The target is the SgcQ protein, with this sequence: MNALERIFARPKPIIGMVHLPASPGWSRHRDGVTLDAVVDATRRDIEALQSGGVDGVMYCNEADLPYATRVGPEVPAFMAAVIARTAGGLSLPFGVNVLWDPVASLAVAAATGARWVREVMSGVFETDMGLLASDPAAIFAERARLGIVDCALFANIAPEFARSIAGRDVASRARGAAYFGFDALLVSGPMAGIAFEMSELRAAKEAAPGTPVLANTGVRPENVVEALRYADGAIVGTSLKVDGHIWNPVDPERVRRLVAAAGEVRGG

The starting binder is a nanobody (VHH), numbered sequentially along its chain: QLQLVESGGGLVQAGGSLRLSCTASGSGYNMGWFRQGPGKEREFVAYILGDSGTIYYADSVKGRFTISRDNAKNTLYLQMNSLKSEDTAVYYCAANEPLSSAIDVWGKGTRVTVSS

Predicted complex (target, then binder):
């Protein structure tokens, strides 16, 4: 039983994003916005995602711009507080992502019981946040140290805002990440809202056929059937928002439309 | 704070060999080499992960360069063979903590000049 089968109620799960507003202390954080107001808005997004038919949700600090690879303690504290006050309204599994910081992501998972973490956790990359070298052994050890070995690791092997600088193609990165025991592999486009390359999705799945592969950016009704021909699931954010604009609330009609479009390939 | 000190740079003829060293003031780090040629951006050369020993090479140096380390001496090496004029650069030792992805510790660099 692979990690997706253990976590989700149906094959080829659709994971809907819960984008938090900027954490306290970050440039987009607005004075006067209370934690209660954030919790209320987050509950409305969760309700829209669940009623629209997604199979799981993932909390993410999308608005903490510009992204840092090591966040201050306010970020995981804020995310954990929001999750603690909103996850009781979920009948679905949830995951977490503190963008570009796998250690902070694991800390939130430990505090909240999240079923998975998404991040870049292997490979060497030139990114818009700087030069990165992930250490998978250290990340697996940190999961064990925090006592959350049941929390799945979804490794982004083709991350947004980044290029691999070690000359490894997607197939090689997929084989390596699968061999190390990451629970799923993600393939992204160049930024939020811009689609993955189908050839990279296919290459990852062919190189690591025993490990689930998820499409991670730019998934929309127009491409979800084709994406799920190769991918074992999809993570969807921007196309589910009012007017397709990443900073708007989740639109339940858009969620229903995406889930309906995916329905013909999710038979199992 | 971790300190990195490179040595071993110099002038070498094309086709020749050179070995760079980088002595670290601590252990357990992921470490590697970057280089910056005249008028160019700093580029990746090779990297070795501290815990697993996993090694990465840039395509341009694969098969010609070998990265290794001596854990007893906290010293990283770059053996450079079959050198070409395009290998002319300042070579920087770099490191990151295993639980931090950011490569944010840098040496001052050692100059390698490959003459034709």
């Amino acid at each position: 039983m692979n990690a997706l089968e253990r976590i989700f109620a149906r094959p080829k799960p659709i994971i809907g994003m819960v984008h938090l507003p900027a954490s306290p202390g970050w440039s987009r954080h607005r004075d006067g916005v209370t934690l209660d107001a954030v919790v209320d808005a987050t509950r409305r997004d969760i309700e829209a995602l669940q009623s629209g038919g997604v199979d799981g949700v993932m909390y993410c600090n999308e608005a903490d711009l510009p992204y840092a690879t090591r966040v201050g303690p306010e970020v995981p504290a804020f995310m954990a507080a929001v999750i603690a006050r909103t996850a009781g309204g979920l009948s679905l599994p949830f995951g977490v992502n503190v963008l570009w910081d796998p250690v902070a992501s694991l800390a939130v998972a430990a505090a909240t019981g999240a079923r998975w973490v998404r991040e870049v956790m292997s490979g060497v990359f030139e990114t818009d946040m700087g030069l990165l070298a992930s250490d998978p052994a250290a990340i697996f050890a940190e999961r064990a140290r925090l006592g959350i070995v049941d929390c799945a690791l979804f490794a982004n092997i083709a991350p947004e805002f980044a290029r691999s600088i070690a000359g490894r193609d997607v197939a090689s990165r997929a084989r390596g990440a699968a061999y190390f025991g990451f629970d799923a592999l993600l393939v992204s486009g160049p930024m939020a809202g811009i689609a993955f390359e189908m050839s990279e999705l296919r290459a990852a799945k062919e190189a690591a056929p025993g490990t689930p592969v998820l499409a991670n950016t730019g998934v929309r009704p127009e491409n979800v059937v084709e994406a799920l021909r190769y991918a074992d699931g999809a993570i969807v954010g921007t196309s589910l928002k009012v007017d397709g604009h990443i900073w708007n609330p989740v639109d339940p009609e858009r969620v229903r439309r995406l889930v309906a479009a995916a329905g013909e390939v999710r038979g199992g | 704070q971790l300190q990195l000190v490179e040595s071993g740079g110099g002038l070498v003829q094309a086709g020749g060999s050179l070995r760079l060293s980088c002595t670290a003031s601590g252990s357990g780090y992921n470490m590697g080499w970057f280089r910056q040629g005249p008028g160019k951006e700093r580029e990746f050369v090779a990297y070795i992960l501290g815990d697993s020993g996993t090694i990465y090479y840039a395509d341009s140096v694969k098969g010609r360069f070998t990265i290794s380390r001596d854990n007893a001496k906290n010293t990283l090496y770059l053996q450079m063979n079959s050198l070409k004029s395009e290998d002319t650069a300042v070579y920087y030792c770099a490191a990151n903590e295993p639980l931090s992805s950011a490569i944010d510790v840098w040496g001052k660099g050692t100059r390698v000049t490959v003459s034709s």

All structures and binding outcomes here come from computation, not from experiment.

Binder S100 donates or accepts a hydrogen bond with target R70. What happens with S100→Q, a longer polar side chain?

Result: Predicted affinity rises, and this variant becomes the parent sequence. Q100 rests against target R70, although the hydrogen bond is absent from this model. The extra length probably lets glutamine cover more of the arginine than serine can.

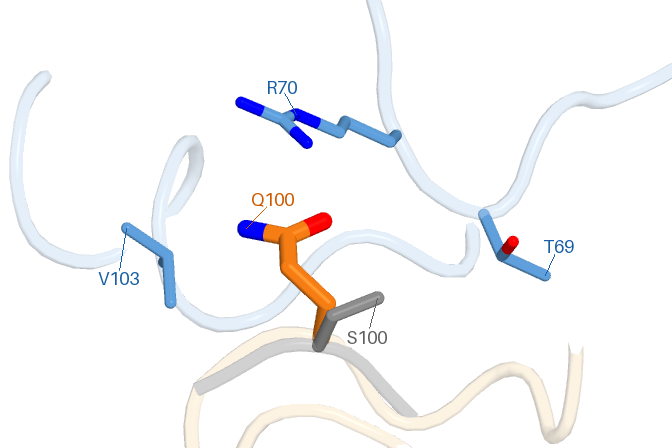
S100→Q near target T69, R70 and V103, with the old side chain in gray, the new one in orange and target residues in blue. Throughout, dashed lines are the polar contacts of just the one model drawn; a bond that most other predictions lack is treated as absent in the text.

Binder I103 forms a backbone-to-backbone hydrogen bond with target L131 and lies against L131, L132 and A133. Does I103→V, which removes a single carbon, make a difference?

Result: The edit is computed to be strongly unfavorable, so I103 stays. Valine keeps the hydrogen bond and touches both target leucines, but no longer reaches A133. This hydrophobic patch seems to need the full length of isoleucine.

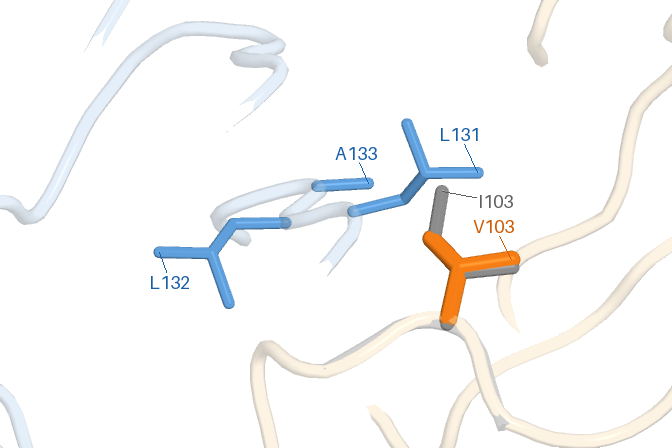
Binder I103→V beside target L131, L132 and A133.

Binder P98 sits against target D135. How does the design respond to P98→H, which trades the rigid proline for a polar aromatic side chain?

Result: Predicted affinity falls sharply, and the parent sequence is unchanged. The variant cannot be placed reliably on the target, so there are no contacts to explain the drop. Proline restricts the backbone and may hold this loop in shape.

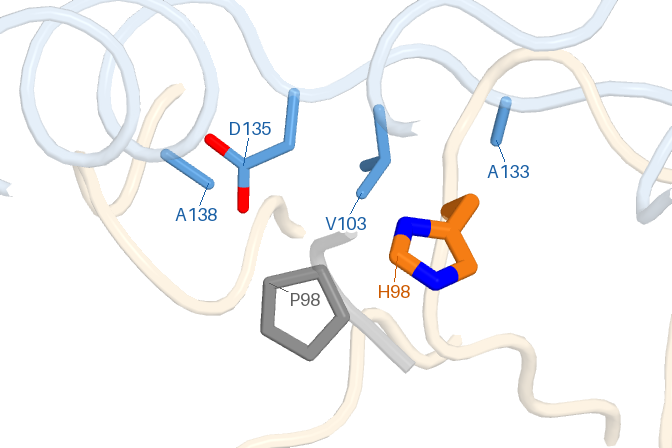
P98→H, with the variant overlaid on the parent's pose, near target V103, A133, D135 and A138.

Binder T54 only grazes target F180. What follows from T54→I, which keeps the branched shape but is larger and nonpolar?

Result: The edit is computed to be favorable and joins Q100 in the parent sequence. I54 nestles against target P136 and F180, whose rings are natural partners for an aliphatic side chain. Nearby, the backbones of binder G50 and D51 gain hydrogen bonds to target D135, while binder N30 leaves D135 to bond with the backbone of target A133. Both the hydrophobic contact and this rearrangement may contribute.

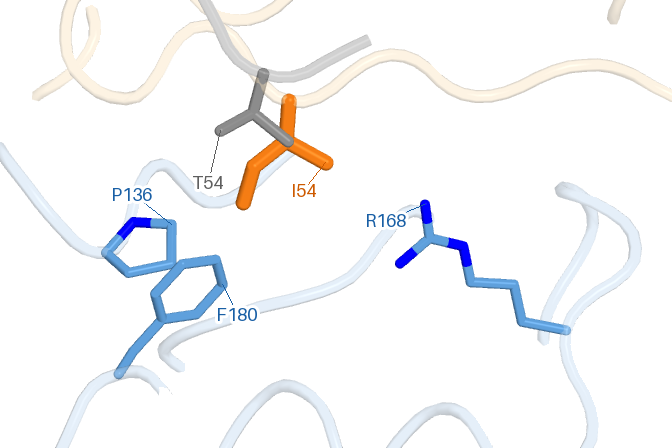
T54→I with target P136, R168 and F180.

Binder D51 touches target A137 and bonds through its backbone to target D135, with the two acidic side chains close together. What does D51→L do?

Result: Predicted affinity rises, and L51 is carried forward. Leucine preserves the backbone bond and contacts both target A137 and A138. The likely benefit is relief of charge repulsion together with nonpolar contact with the alanines, though this variant cannot separate the two.

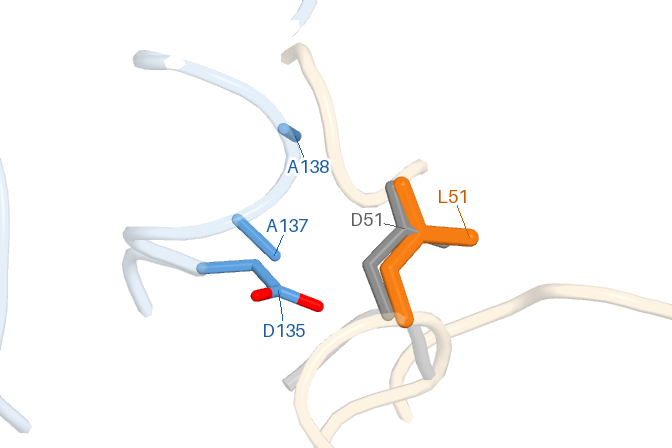
D51→L alongside target D135, A137 and A138.

Binder P98 still leans on target D135. How does P98→M, a flexible nonpolar replacement, fare?

Result: Methionine is computed to be unfavorable, and proline remains. M98 only brushes target D135 and A138. Hydrogen bonds also disappear between binder N30 and target A133, and between the binder I55 backbone and target R168. These changes elsewhere fit the idea that proline helps set how the binder sits.

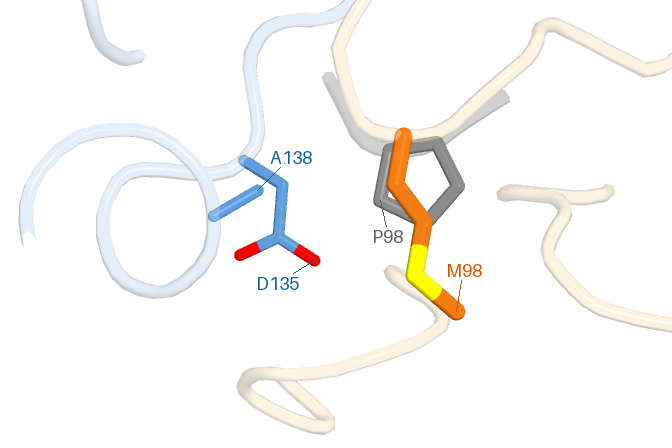
P98→M near target D135 and A138.

The side chain of binder N96 hydrogen-bonds to the backbone of target A133. What is the effect of N96→R, which brings greater length and a positive charge?

Result: Predicted affinity falls steeply, so the parent sequence keeps N96. No dependable model of the complex emerges, which leaves the cause uncertain. Arginine may simply be too long for a place where a short amide meets the target backbone.

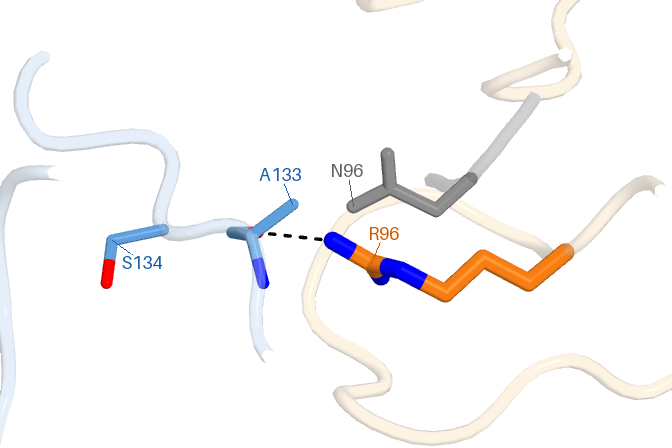
N96→R with target A133 and S134.

Binder S101 touches target L132 and pairs backbone to backbone with target A133. What changes with the longer, more hydrophobic side chain of S101→M?

Result: Predicted affinity is essentially unchanged, and S101 is retained. Methionine keeps both interactions and also reaches target W100, P102 and V120, while binder N30 loses its bond to target A133. The gains and the loss may cancel, a reminder that touching more of the target need not improve a design.

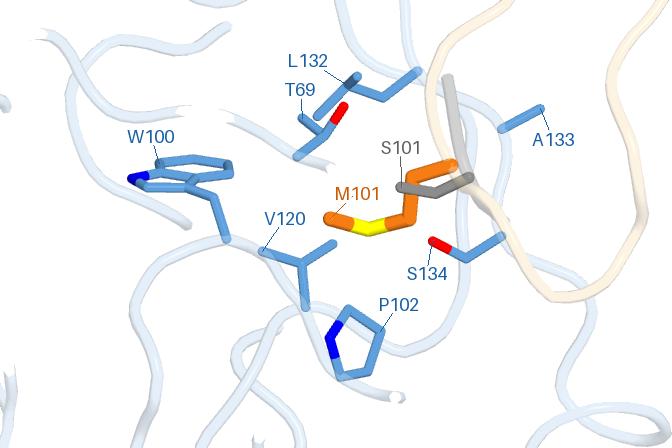
S101→M among target T69, W100, P102, V120, L132, A133 and S134.

What about P98→N, which puts a small polar amide where the binder's proline meets target D135?

Result: Predicted affinity falls, and the edit is dropped. Like methionine, asparagine makes only glancing contact with target D135 and A138, and the bonds from binder N30 to target A133 and from binder I55 to target R168 are lost. Since aromatic, nonpolar and small polar replacements all do worse, proline's ring and backbone constraint are probably what count.

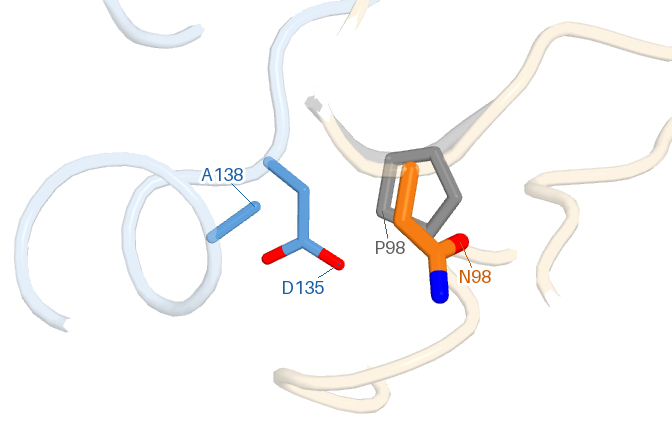
P98→N beside target D135 and A138.

Binder I55 meets the target through a hydrogen bond from its backbone to R168. Does moving the side chain's branch point with I55→L matter?

Result: The edit is computed to be about neutral, and the parent sequence keeps I55. Leucine makes the same bond to target R168. That is reasonable for a backbone contact when the side chain's size and hydrophobicity are preserved.

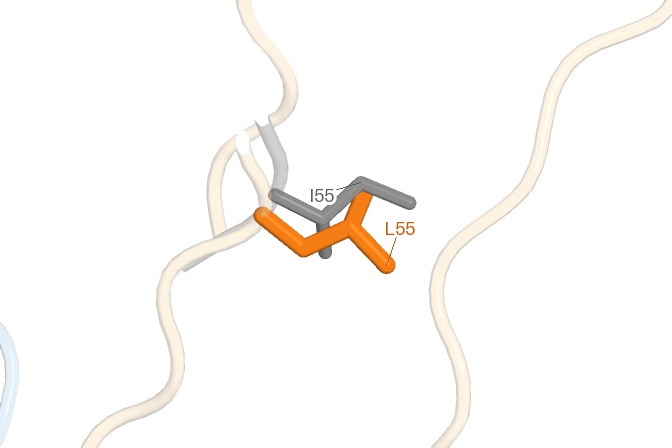
I55→L, with no target residue close enough to be drawn.

Binder S52 hydrogen-bonds to target D135 through both its hydroxyl and its backbone, right beside the nonpolar binder L51. How does S52→M turn out?

Result: There is a large fall in predicted affinity, so S52 stays. Methionine touches target A137 but makes neither bond to D135. The backbones of binder G50 and L51 also let go of D135, and binder N30 shifts from target A133 back to D135. The serine hydroxyl appears to organize the whole loop around this carboxylate.

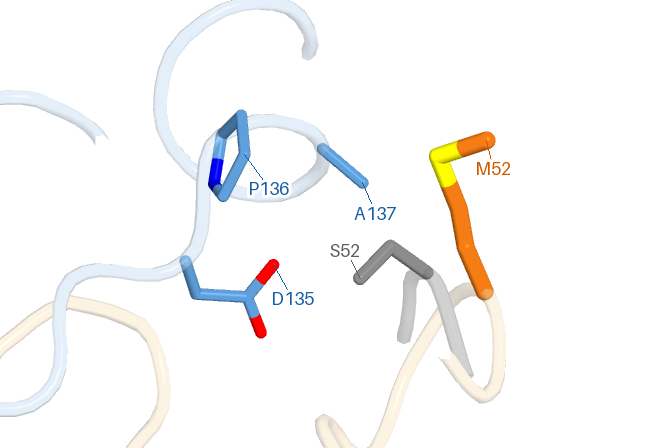
S52→M with target D135, P136 and A137.

Binder I55 bonds to target R168 through its backbone. What happens when I55→A trims its side chain to a methyl group?

Result: This variant is computed to be unfavorable and is set aside. A55 has no consistent contact with the target. Binder N30 also loses its bond to target A133, as do binder G50 and L51 with target D135. Given that leucine is tolerated, a bulky side chain here probably supports the binder's own structure and so positions the backbone.

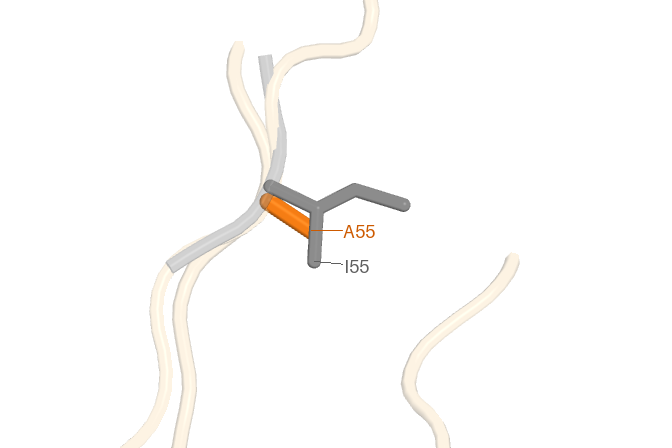
I55→A, with no target residue near enough to appear.

Binder S101 lies against target L132 and shares a backbone hydrogen bond with target A133. What does a broad aromatic ring do here, in S101→W?

Result: Tryptophan is computed to be highly unfavorable, and the parent sequence stands. It keeps the serine's interactions and adds contacts with target W100, P102, E119, V120 and S134. However, the backbone bonds from binder G50 to target D135 and from binder I55 to target R168 vanish. Flexible methionine can apparently adapt to this space, whereas the large, rigid ring may push the binder out of position.

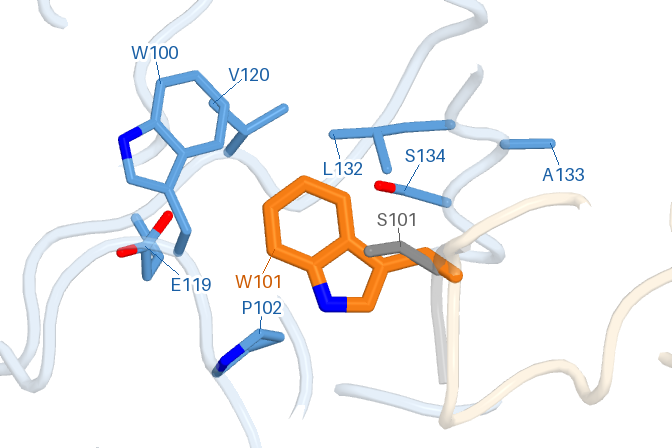
S101→W among target W100, P102, E119, V120, L132, A133 and S134.

Binder A102 makes only faint contact with target T69, L131 and L132. How does stiffening the loop with A102→P affect the design?

Result: Predicted affinity falls, and alanine is kept. The new proline sits more closely against target T69 and L132, and binder S101 gains a hydrogen bond to target S134, while binder N30 loses its bond to target A133. These contacts do not clearly explain the outcome. Proline might strain the backbone between binder S101 and I103, both of which pair with the target's strand.

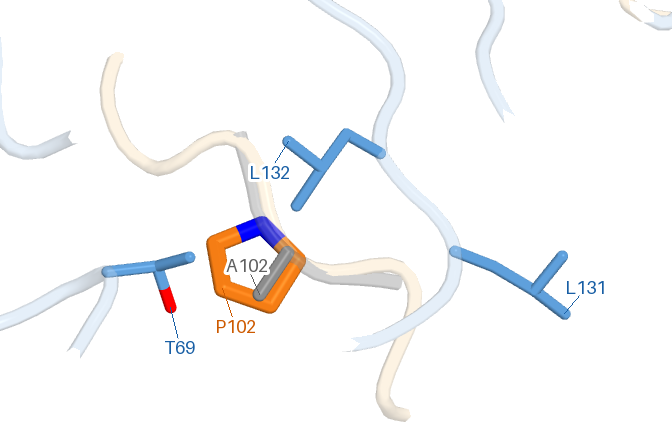
Binder A102→P near target T69, L131 and L132.

The best design overall carries T54→I/D51→L/S100→Q, with a confidently modelled interface and a predicted affinity far above that of the start. Its sequence is: QLQLVESGGGLVQAGGSLRLSCTASGSGYNMGWFRQGPGKEREFVAYILGLSGIIYYADSVKGRFTISRDNAKNTLYLQMNSLKSEDTAVYYCAANEPLQSAIDVWGKGTRVTVSS

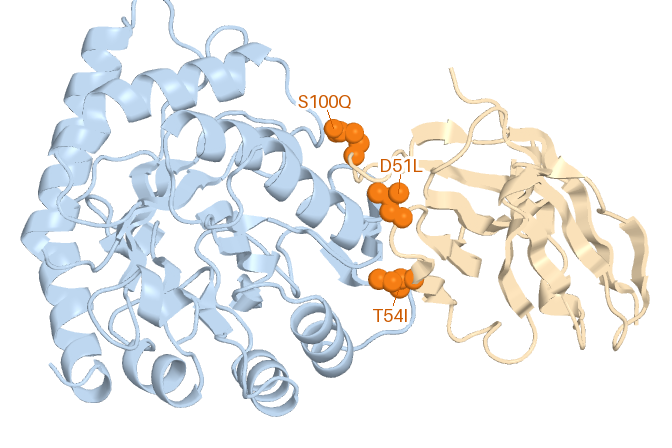
The whole final complex, with the target in pale blue, the binder in pale orange and the side chains that differ from the start as orange spheres.

The predictions favor a binder that holds two features of this target. One is the strand from L131 to A133. Binder S101 and I103 pair with it through their backbones, the short amide of N96 bonds to it, and isoleucine at 103 covers it better than valine. The other is target D135, which takes hydrogen bonds from the backbone of binder residues 50 to 52 and the S52 hydroxyl, with binder P98 resting against it.

Around this core, the predictions favor nonpolar side chains at binder 51, facing target A137 and A138, and at binder 54, facing target P136 and F180. They prefer glutamine to serine at binder 100, beside target R70, and isoleucine or leucine to alanine at binder 55. Binder F34, F44, Y47, Y56, L99 and W106 add further packing, though no variant tests them.

The choices to avoid in the binder, by these predictions, are an acid at 51 next to target D135, replacement of P98, methionine at 52, arginine at 96, tryptophan at 101 and proline at 102. Added bulk is computed to help most dependably where it meets nonpolar target surface and leaves the backbone hydrogen bonds intact.